# An antibody Fv against the YTH domain of Drosophila YTHDC1

The target is the YTH domain of YTH domain-containing protein 1 from Drosophila melanogaster, a member of a family that recognizes methylated adenosine in RNA. The site is built mostly from loops and mixes nonpolar side chains with amides and charged groups.

Target sequence: TRFFLIKSNNSDNVQLSKNKSVWATLPQNDANLNQAFKEARNVLLIFSVNESGKFAGFARMAAPSRRDIPQVAWVLPPSISPKALGGVIELDWICRKELSFNATLHLHNTWNEGKPVKIGRDGQEIEPKIGGELCRLF

Starting Fv: VH: QVQLVQSGAEVKKPGASVKVSCKASGYIFTDSEINWMRQAPGQGLEWMGWINPGDLDTKYADKFQGRVTFTLDTSISTAYMELSRLRSDDTAVYYCAREDNQYNVDLYWGQGTLVTVSS VL: DVVMTQSPLSLPVTLGQPASISCRSSQSVVDSRGIYDFHWYLQKPGQSPQLLIYKNNPLASGVPDRFSGSGSGTDFTLKISRVEAEDVGVYYCMQDLNDRGTFGQGTKLEIK

Structure prediction before any mutation:
């Protein structure tokens, strides 16, 4: 199983994702997730909303991204066009519960310079042992 | 709507220090890095480093290591850059910018603060 | 440090004509997963820099489609298919691989 940190500018998009079981990210992250889906039995996406101090749950990637269905009307920053997004990523949401960053301070991601697991850019892969421990904390 | 508002222009003598503030309007500093850049008159942009509000980690460009310090006051949504032992070639406009964690690029820039160092 | 070298440094262009700006990095600015940590900024006269193109290709919102970015590895190009008066300013390439930034020297675009 492989684990990736997913960052969202707002809680509205995470709620849309939970309701519609889809996500979208930049094309380079999209390509990395599709490659991970080919290489691993499971790919888990662990969500965090910017400014929340929390993880927002996690979901399993259900299929490679696809471009033959329309994007959800995501809430995007003014500087970011919907055309900048990759394909639609179908998800199976596993856990919809939040987890405070304060409960995770003992976990460090060796694949991100040993920084606390709460720290990372969108698409940061989490070392699988740490990713598994993080998911068990929910 | 995110805005970064910087402190006003400063005139300093060589050997002094300057502390430039960068206040966020419309949000509180969170996990996103605050980058600092400068631009000497007639010259290009120069990256000075960043501070991450999430763990207070910092990274300084080698040129400024030992002379610059980045700090935060999250209660008032303000980042600070302090540059010590000023020289005349530190005369520049200093910028803060906020990185977006979802897109990993500096989306929001302050208006700039002119610091003039003259004898 | 990664050195970013822009060419040309001064670019006078006739309105309506194409423009091209090159940027070369001293080492690759693509991480081990193929993600480009390479961006273009425009600083219009009297303004703060503004994002034009990020991660090599996507345009920032509001940037006209006459702008494009291309390149790979160490060699990058910004193109404007038809220069307009509003395009005047200084263009900077920038890389931030490994969370350490460097800018190119800038290319000043002027209308002639």
């Amino acid at each position: 199983t492989r684990f990736f940190l997913i960052k969202s500018n707002n809680s509205d998009n995470v709620q849309l994702s939970k309701n519609k079981s889809v996500w979208a990210t930049l094309p380079q992250n999209d390509a990395n997730l599709n490659q991970a889906f080919k290489e691993a039995r499971n790919v888990l996406l662990i969500f965090s909303v910017n400014e929340s101090g929390k993880f927002a749950g996690f979901a399993r990637m259900a299929a490679p991204s696809r471009r033959d269905i329309p994007q959800v009307a995501w809430v995007l920053p003014p500087s970011i066009s919907p055309k900048a997004l990759g394909g639609v990523i179908e998800l199976d949401w596993i856990c919809r519960k939040e987890l405070s960053f304060n409960a995770t301070l003992h976990l460090h991601n060796t694949w991100n310079e040993g920084k606390p697991v709460k720290i990372g850019r969108d698409g940061q892969e989490i070392e699988p042992k740490i990713g598994g421990e993080l998911c068990r904390l929910f | 709507q995110v805005q970064l508002v910087q402190s006003g222009a400063e005139v300093k003598k060589p050997g002094a220090s300057v502390k430039v503030s960068c206040k966020a309007s419309g949000y509180i500093f969170t996990d996103s890095e605050i980058n600092w850049m400068r631009q000497a008159p007639g010259q290009g942009l120069e990256w000075m480093g960043w501070i991450n509000p999430g763990d207070l980690d910092t990274k300084y460009a080698d040129k400024f290591q030992g002379r610059v310090t980045f700090t935060l006051d999250t209660s008032i949504s303000t980042a600070y850059m302090e540059l010590s032992r000023l020289r005349s070639d530190d005369t520049a406009v200093y910028y803060c910018a906020r990185e977006d964690n979802q897109y990993n690029v500096d989306l929001y820039w302050g208006q700039g603060t002119l610091v003039t160092v003259s004898s | 440090d990664v050195v970013m070298t822009q060419s040309p440094l001064s670019l006078p262009v006739t309105l309506g004509q194409p423009a091209s700006i090159s940027c070369r990095s001293s080492q690759s600015v693509v991480d081990s997963r193929g993600i480009y940590d390479f961006h273009w900024y425009l600083q219009k006269p009297g303004q703060s820099p503004q994002l034009l193109i990020y991660k090599n290709n996507p345009l920032a919102s509001g940037v006209p489609d006459r702008f494009s970015g291309s390149g790979s590895g160490t060699d990058f190009t910004l193109k404007i298919s038809r220069v307009e008066a509003e395009d005047v300013g200084v263009y900077y390439c920038m890389q931030d691989l490994n969370d350490r930034g460097t800018f190119g020297q800038g290319t000043k675009l002027e209308i002639k």

The structures and effects described here are computed predictions, with no binding measurements behind them. Numbering is sequential along each chain. Antibody residues are labelled heavy or light, and all others belong to the target.

## The heavy-chain loops and the light chain around Gln28

Step 1 combines heavy Asp55Leu and heavy Tyr103Val. In the starting design, the aspartate rests against target Ile119, and the tyrosine against Leu26, Pro77 and Ile80. The pair comes out far behind in the prediction, so the start remains the running best. The variant cannot be placed reliably on the target. Valine may be too short to cover the nonpolar patch, although either mutation could be responsible.

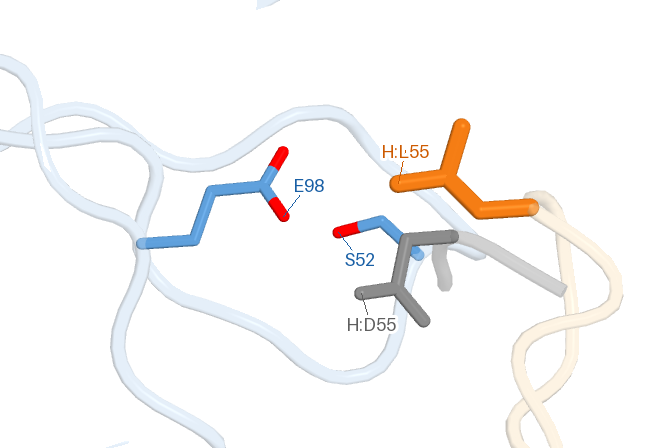
Heavy Asp55Leu with target Ser52 and Glu98, the old binder laid onto the new pose, showing the old side chain in gray, the new in orange and target residues in blue. Here and below, any dashes link polar atoms that lie close in one sampled model; some don't hold up in repeat predictions, and the text doesn't count them.

Step 2 makes light Tyr36Ile and light Pro58Leu. The tyrosine hydrogen-bonds to Gln28 through its backbone, while the proline only grazes Ala84. The predicted effect is large and positive, and both mutations enter the running best. The isoleucine keeps the backbone bond and packs against Gln28, and the leucine reaches Leu26, Pro27 and Ala84. Burying more nonpolar surface probably helps, but the two contributions are not separated.

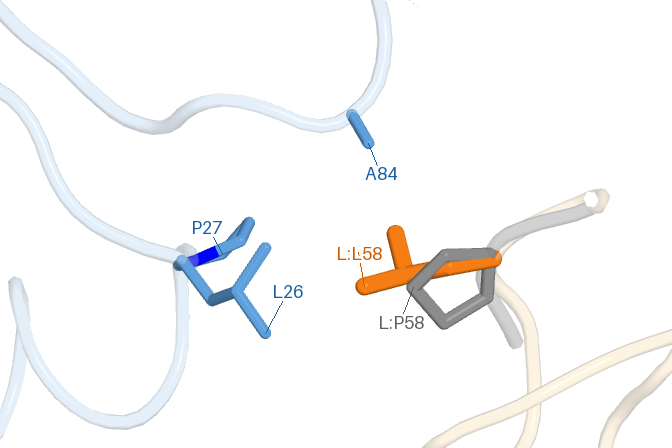
Light Pro58Leu with target Leu26, Pro27 and Ala84.

Step 3, light Ile36Thr, replaces the isoleucine that now lies against Gln28 and bonds to it. Predicted binding is essentially unchanged, and isoleucine stays. Threonine gives up the packing but retains the backbone bond, which suggests that this side-chain contact is dispensable.

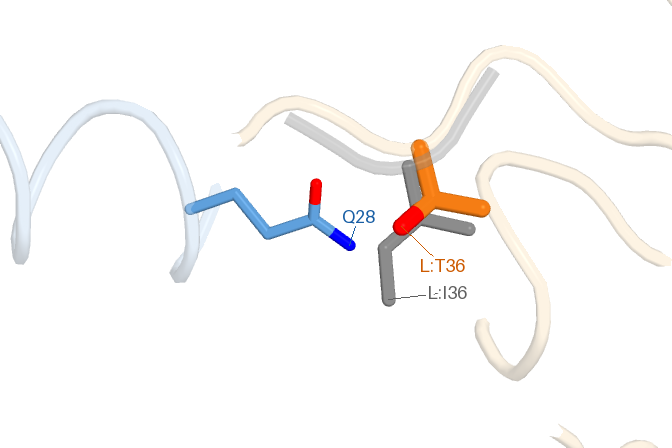
Light Ile36Thr beside target Gln28.

## The polar surface around Lys7, Asn50 and Glu51

Step 4 pairs heavy Ile28Thr with light Asp37Val, at residues that merely brush Glu51 and Arg121, respectively. The variant is predicted to bind better and becomes the running best. Threonine settles against Glu51, valine remains marginal to Arg121, and heavy CDR2 loses contacts with Lys115, Lys118 and Ile119. A small polar residue may suit the neighborhood of a glutamate, but neither mutation can be credited alone.

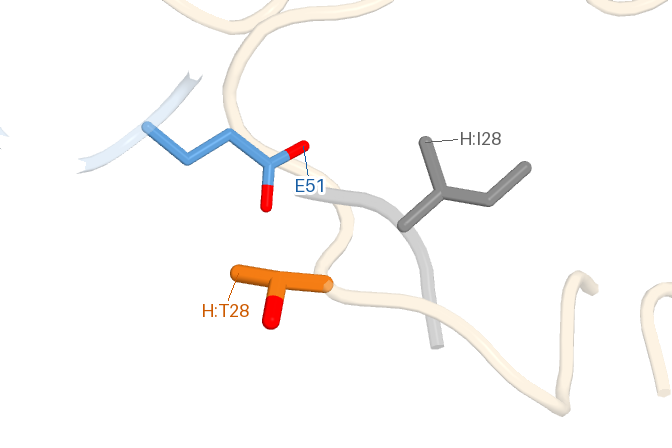
Heavy Ile28Thr near target Glu51, with the old binder laid onto the new pose.

Step 5 introduces heavy Gln102Tyr and heavy Tyr108Met. The glutamine hydrogen-bonds to the backbone of Lys7 and Asn9 and lies against Lys7 and Ser8; the original tyrosine skims Pro77 and Pro78. These mutations are predicted to diminish binding sharply and are dropped. No dependable pose emerges. A bulky ring plausibly cannot reproduce the amide's backbone bonds, though the methionine may also contribute.

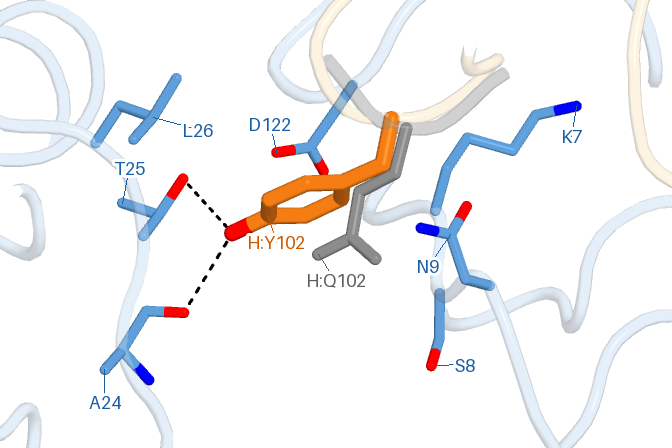
Heavy Gln102Tyr with target residues including Lys7, Ser8, Asn9 and Asp122.

Step 6, heavy Ser32Asp, alters a serine at the fringe of Glu51. It comes out slightly ahead in the prediction and is carried forward. The aspartate forms a hydrogen bond with Asn50, and heavy Gln102 engages Asn9 more closely. A carboxylate is a good acceptor for an amide, which may explain the gain.

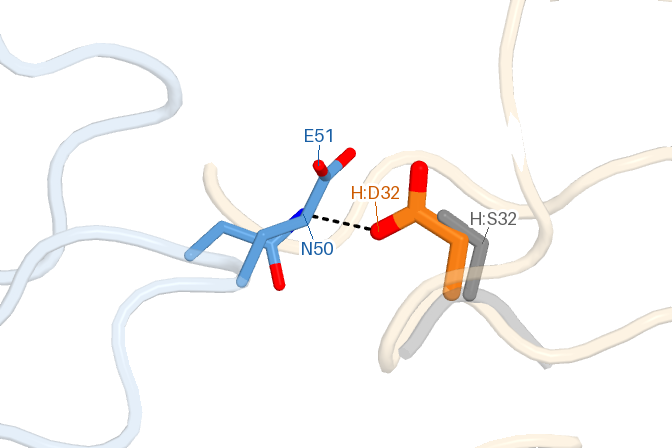
Heavy Ser32Asp with target Asn50 and Glu51.

Step 7 joins heavy Asp100Ser to light Ile36Thr. The aspartate hydrogen-bonds to Asn9, and the isoleucine contacts Gln28. The predicted effect is neutral, and neither is kept. Serine hardly reaches Asn9, while threonine again preserves the backbone bond. New salt bridges, from heavy Asp31 to Lys7 and heavy Glu33 to Arg121, may offset the losses.

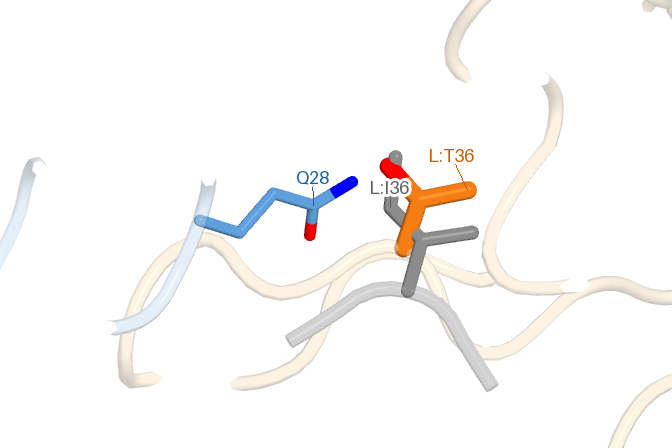
Light Ile36Thr and target Gln28.

## The Leu26 patch and the Arg121 loop

Step 8 tests heavy Tyr103Ile with light Arg33His. The tyrosine covers Leu26, Pro77 and Ile80. The arginine runs along Arg121, Gly123 and Gln124, with hydrogen bonds to Asn32 and the backbone of Asp122. This variant is predicted to bind far worse and is set aside. The pose shifts, isoleucine misses Pro77, and histidine makes only glancing contact with Asn32 and Glu125. Lost reach at either position, or both, is a likely cause.

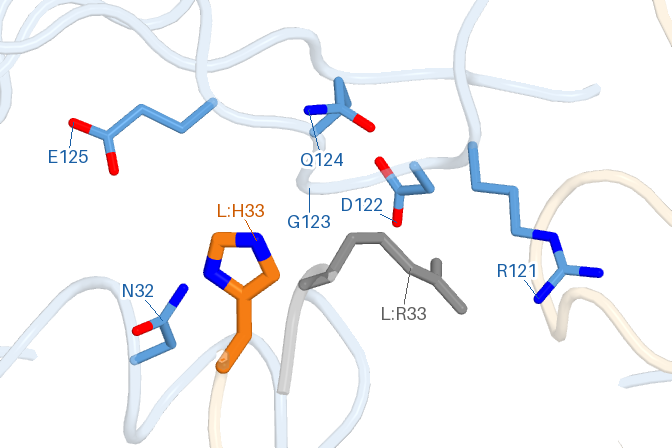
Light Arg33His with target Asn32 and the stretch from Arg121 to Glu125.

Step 9 makes heavy Asn101Glu and light Tyr54Ser. The asparagine hydrogen-bonds to Lys7 and Asn50, and the tyrosine, a framework residue, leans on Leu26 and Ile80. The predicted effect is strongly negative, so the running best stands. Glutamate gains a salt bridge to Lys7, but serine has no lasting hold on the target. Uncovering the nonpolar patch may cost more than an ion pair repays, although the glutamate could itself be unfavorable.

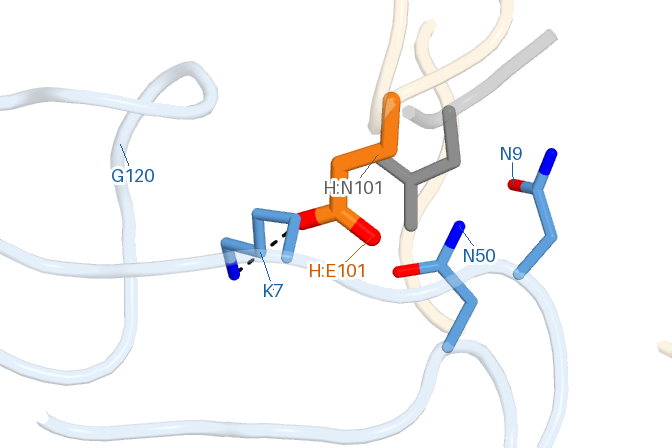
Heavy Asn101Glu with target Lys7, Asn9, Asn50 and Gly120.

Step 10, heavy Glu33Arg, reverses the charge of a residue with no consistent target contact. The variant comes out level in the prediction and is not retained. Arginine lies near the positive charges of Lys115 and Arg121. Its flexibility, or new contacts elsewhere with Glu51 and Lys118, may make up for the expected repulsion.

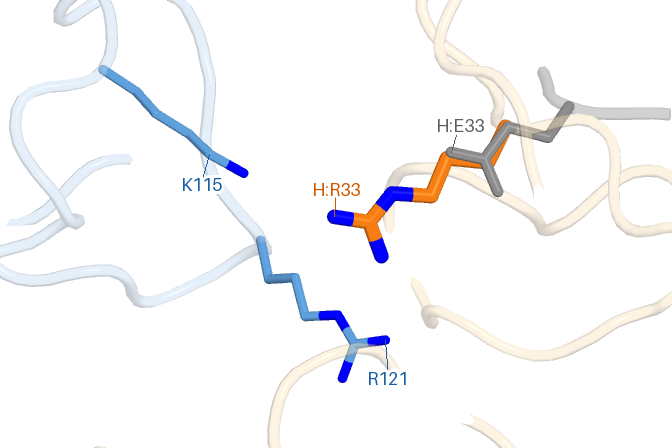
Heavy Glu33Arg near target Lys115 and Arg121.

## Light CDR1, heavy CDR3 and the surroundings of Arg121

Step 11 combines heavy Phe29Leu and light Ile35Asn. The phenylalanine has no stable target partner, whereas the isoleucine rests on Gln28 and Asn29. Predicted binding scarcely moves, and the running best is unchanged. Asparagine still meets Gln28 and adds a hydrogen bond to Asn32, suggesting that this polar helix accepts either kind of neighbor.

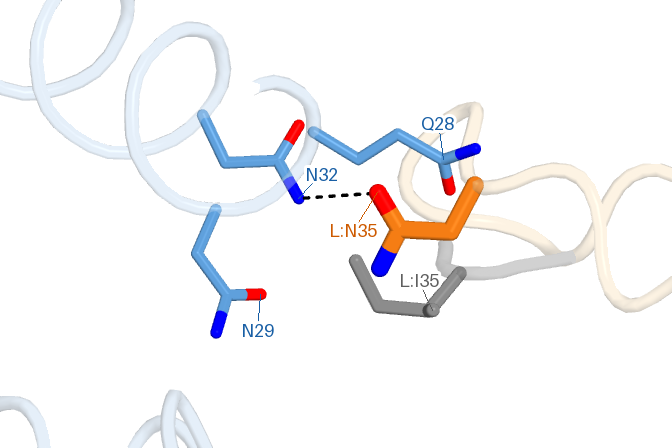
Light Ile35Asn with target Gln28, Asn29 and Asn32.

Step 12, heavy Asp106Leu, changes a CDR3 residue that makes no sustained contact with the target. It is predicted to boost binding and joins the running best. Leucine does not engage the target either, so the contacts leave this gain unexplained. An effect on loop shape or overall charge is possible.

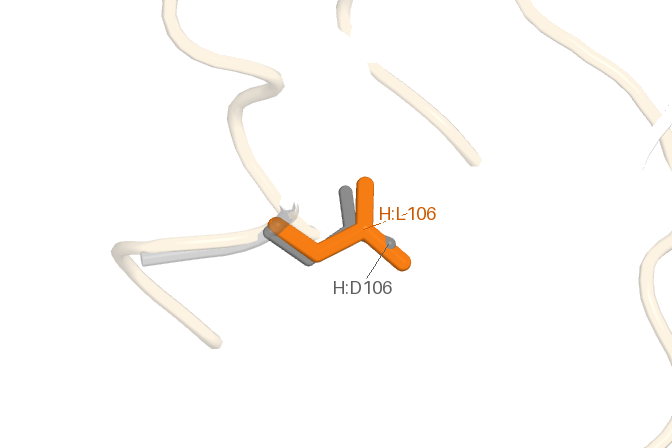
Heavy Asp106Leu, with no target residue near enough to draw.

Step 13 pairs light Ile35Gln with light Asp99Gly. The isoleucine touches Gln28 and Asn29, and the aspartate forms a salt bridge with Arg121. The pair comes out behind in the prediction and is discarded. Glutamine keeps the isoleucine's contacts, but glycine cannot maintain the bridge. The missing charge or a looser loop may be responsible, though the glycine is not tested alone.

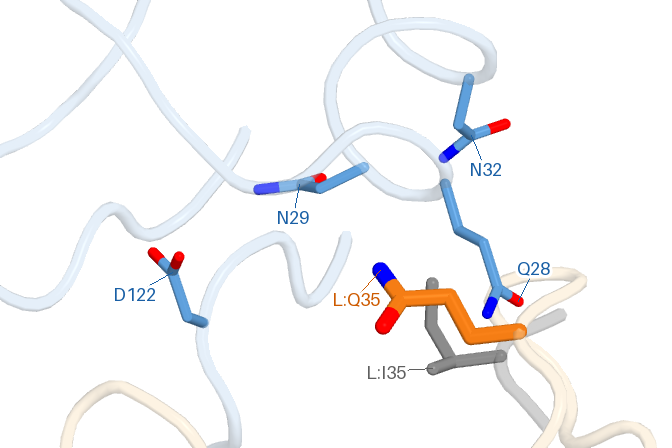
Light Ile35Gln with target Gln28, Asn29, Asn32 and Asp122.

Step 14, heavy Asn101Gly, removes a side chain that bonds to Lys7 and sits against Asn50. The prediction shows no appreciable change, and asparagine stays. Glycine is only faintly in touch with these residues, so the amide's contacts probably add little beyond what water can supply.

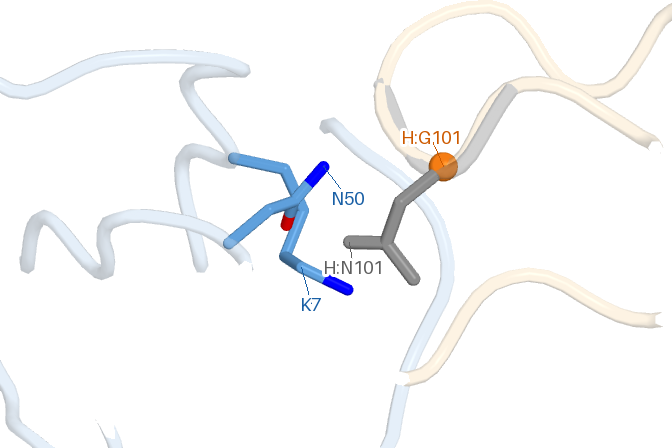
Heavy Asn101Gly with target Lys7 and Asn50.

Step 15 applies heavy Glu33Arg to the running best that now carries heavy Leu106. The glutamate still lacks a regular target partner. This time the predicted effect is slightly positive, and the mutation is kept. The arginine sits near the like-charged Arg121, and heavy Glu99 loses its salt bridge there, while heavy Gln102 gains a backbone bond to Asn9. These contacts offer no clear explanation.

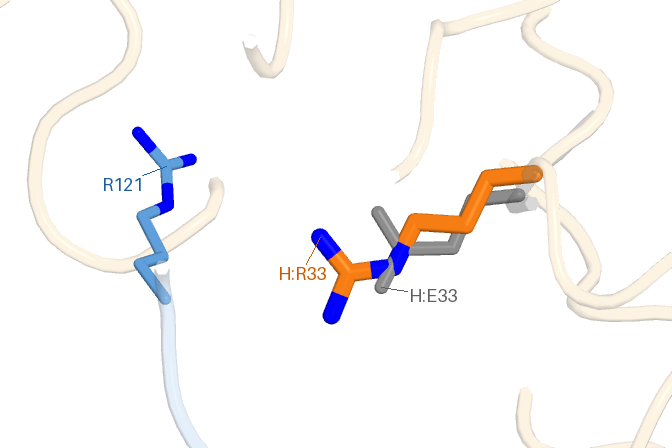
Heavy Glu33Arg beside target Arg121.

## The interface as a whole

The best design overall is the variant from step 15, which is predicted to bind far better than the start and has a confidently modelled interface. Its heavy chain carries Ile28Thr, Ser32Asp, Glu33Arg and Asp106Leu, and its light chain carries Tyr36Ile, Asp37Val and Pro58Leu.

Final Fv: VH: QVQLVQSGAEVKKPGASVKVSCKASGYTFTDDRINWMRQAPGQGLEWMGWINPGDLDTKYADKFQGRVTFTLDTSISTAYMELSRLRSDDTAVYYCAREDNQYNVLLYWGQGTLVTVSS VL: DVVMTQSPLSLPVTLGQPASISCRSSQSVVDSRGIIVFHWYLQKPGQSPQLLIYKNNLLASGVPDRFSGSGSGTDFTLKISRVEAEDVGVYYCMQDLNDRGTFGQGTKLEIK

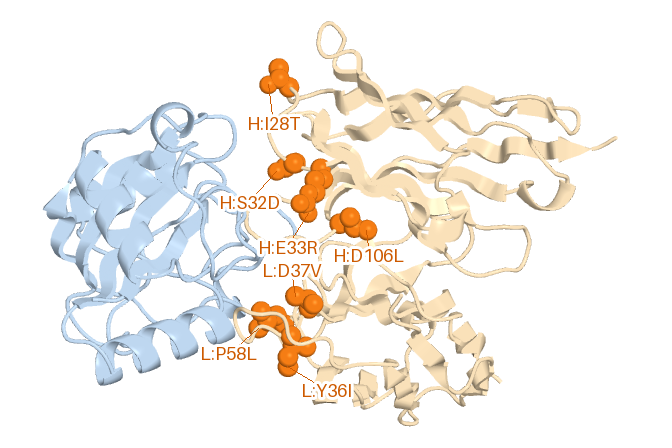
The final complex, with the target in pale blue, the binder in pale orange and side chains that differ from the start as orange spheres.

The predictions favor broad nonpolar cover of target Leu26, Pro27, Pro77 and Ile80, supplied by the rings of heavy Tyr103 and light Tyr54 together with heavy Leu107 and light Leu58. On the polar surface, they favor an amide at heavy 102 for the backbone of Lys7 and Asn9 and, slightly, a carboxylate at heavy 32 for Asn50. Around Arg121, the preferred designs keep the acidic light Asp96 and light Asp99 and the long side chain of light Arg33. Leucine is favored over aspartate at heavy 106, even without direct contact.

Light 35 and 36 tolerate polar replacements, and heavy 100 and 101 tolerate smaller ones. Judging from paired mutations, the predictions argue against shrinking the tyrosines on the nonpolar patch, putting a ring at heavy 102, shortening light Arg33 or removing the charge of light Asp99.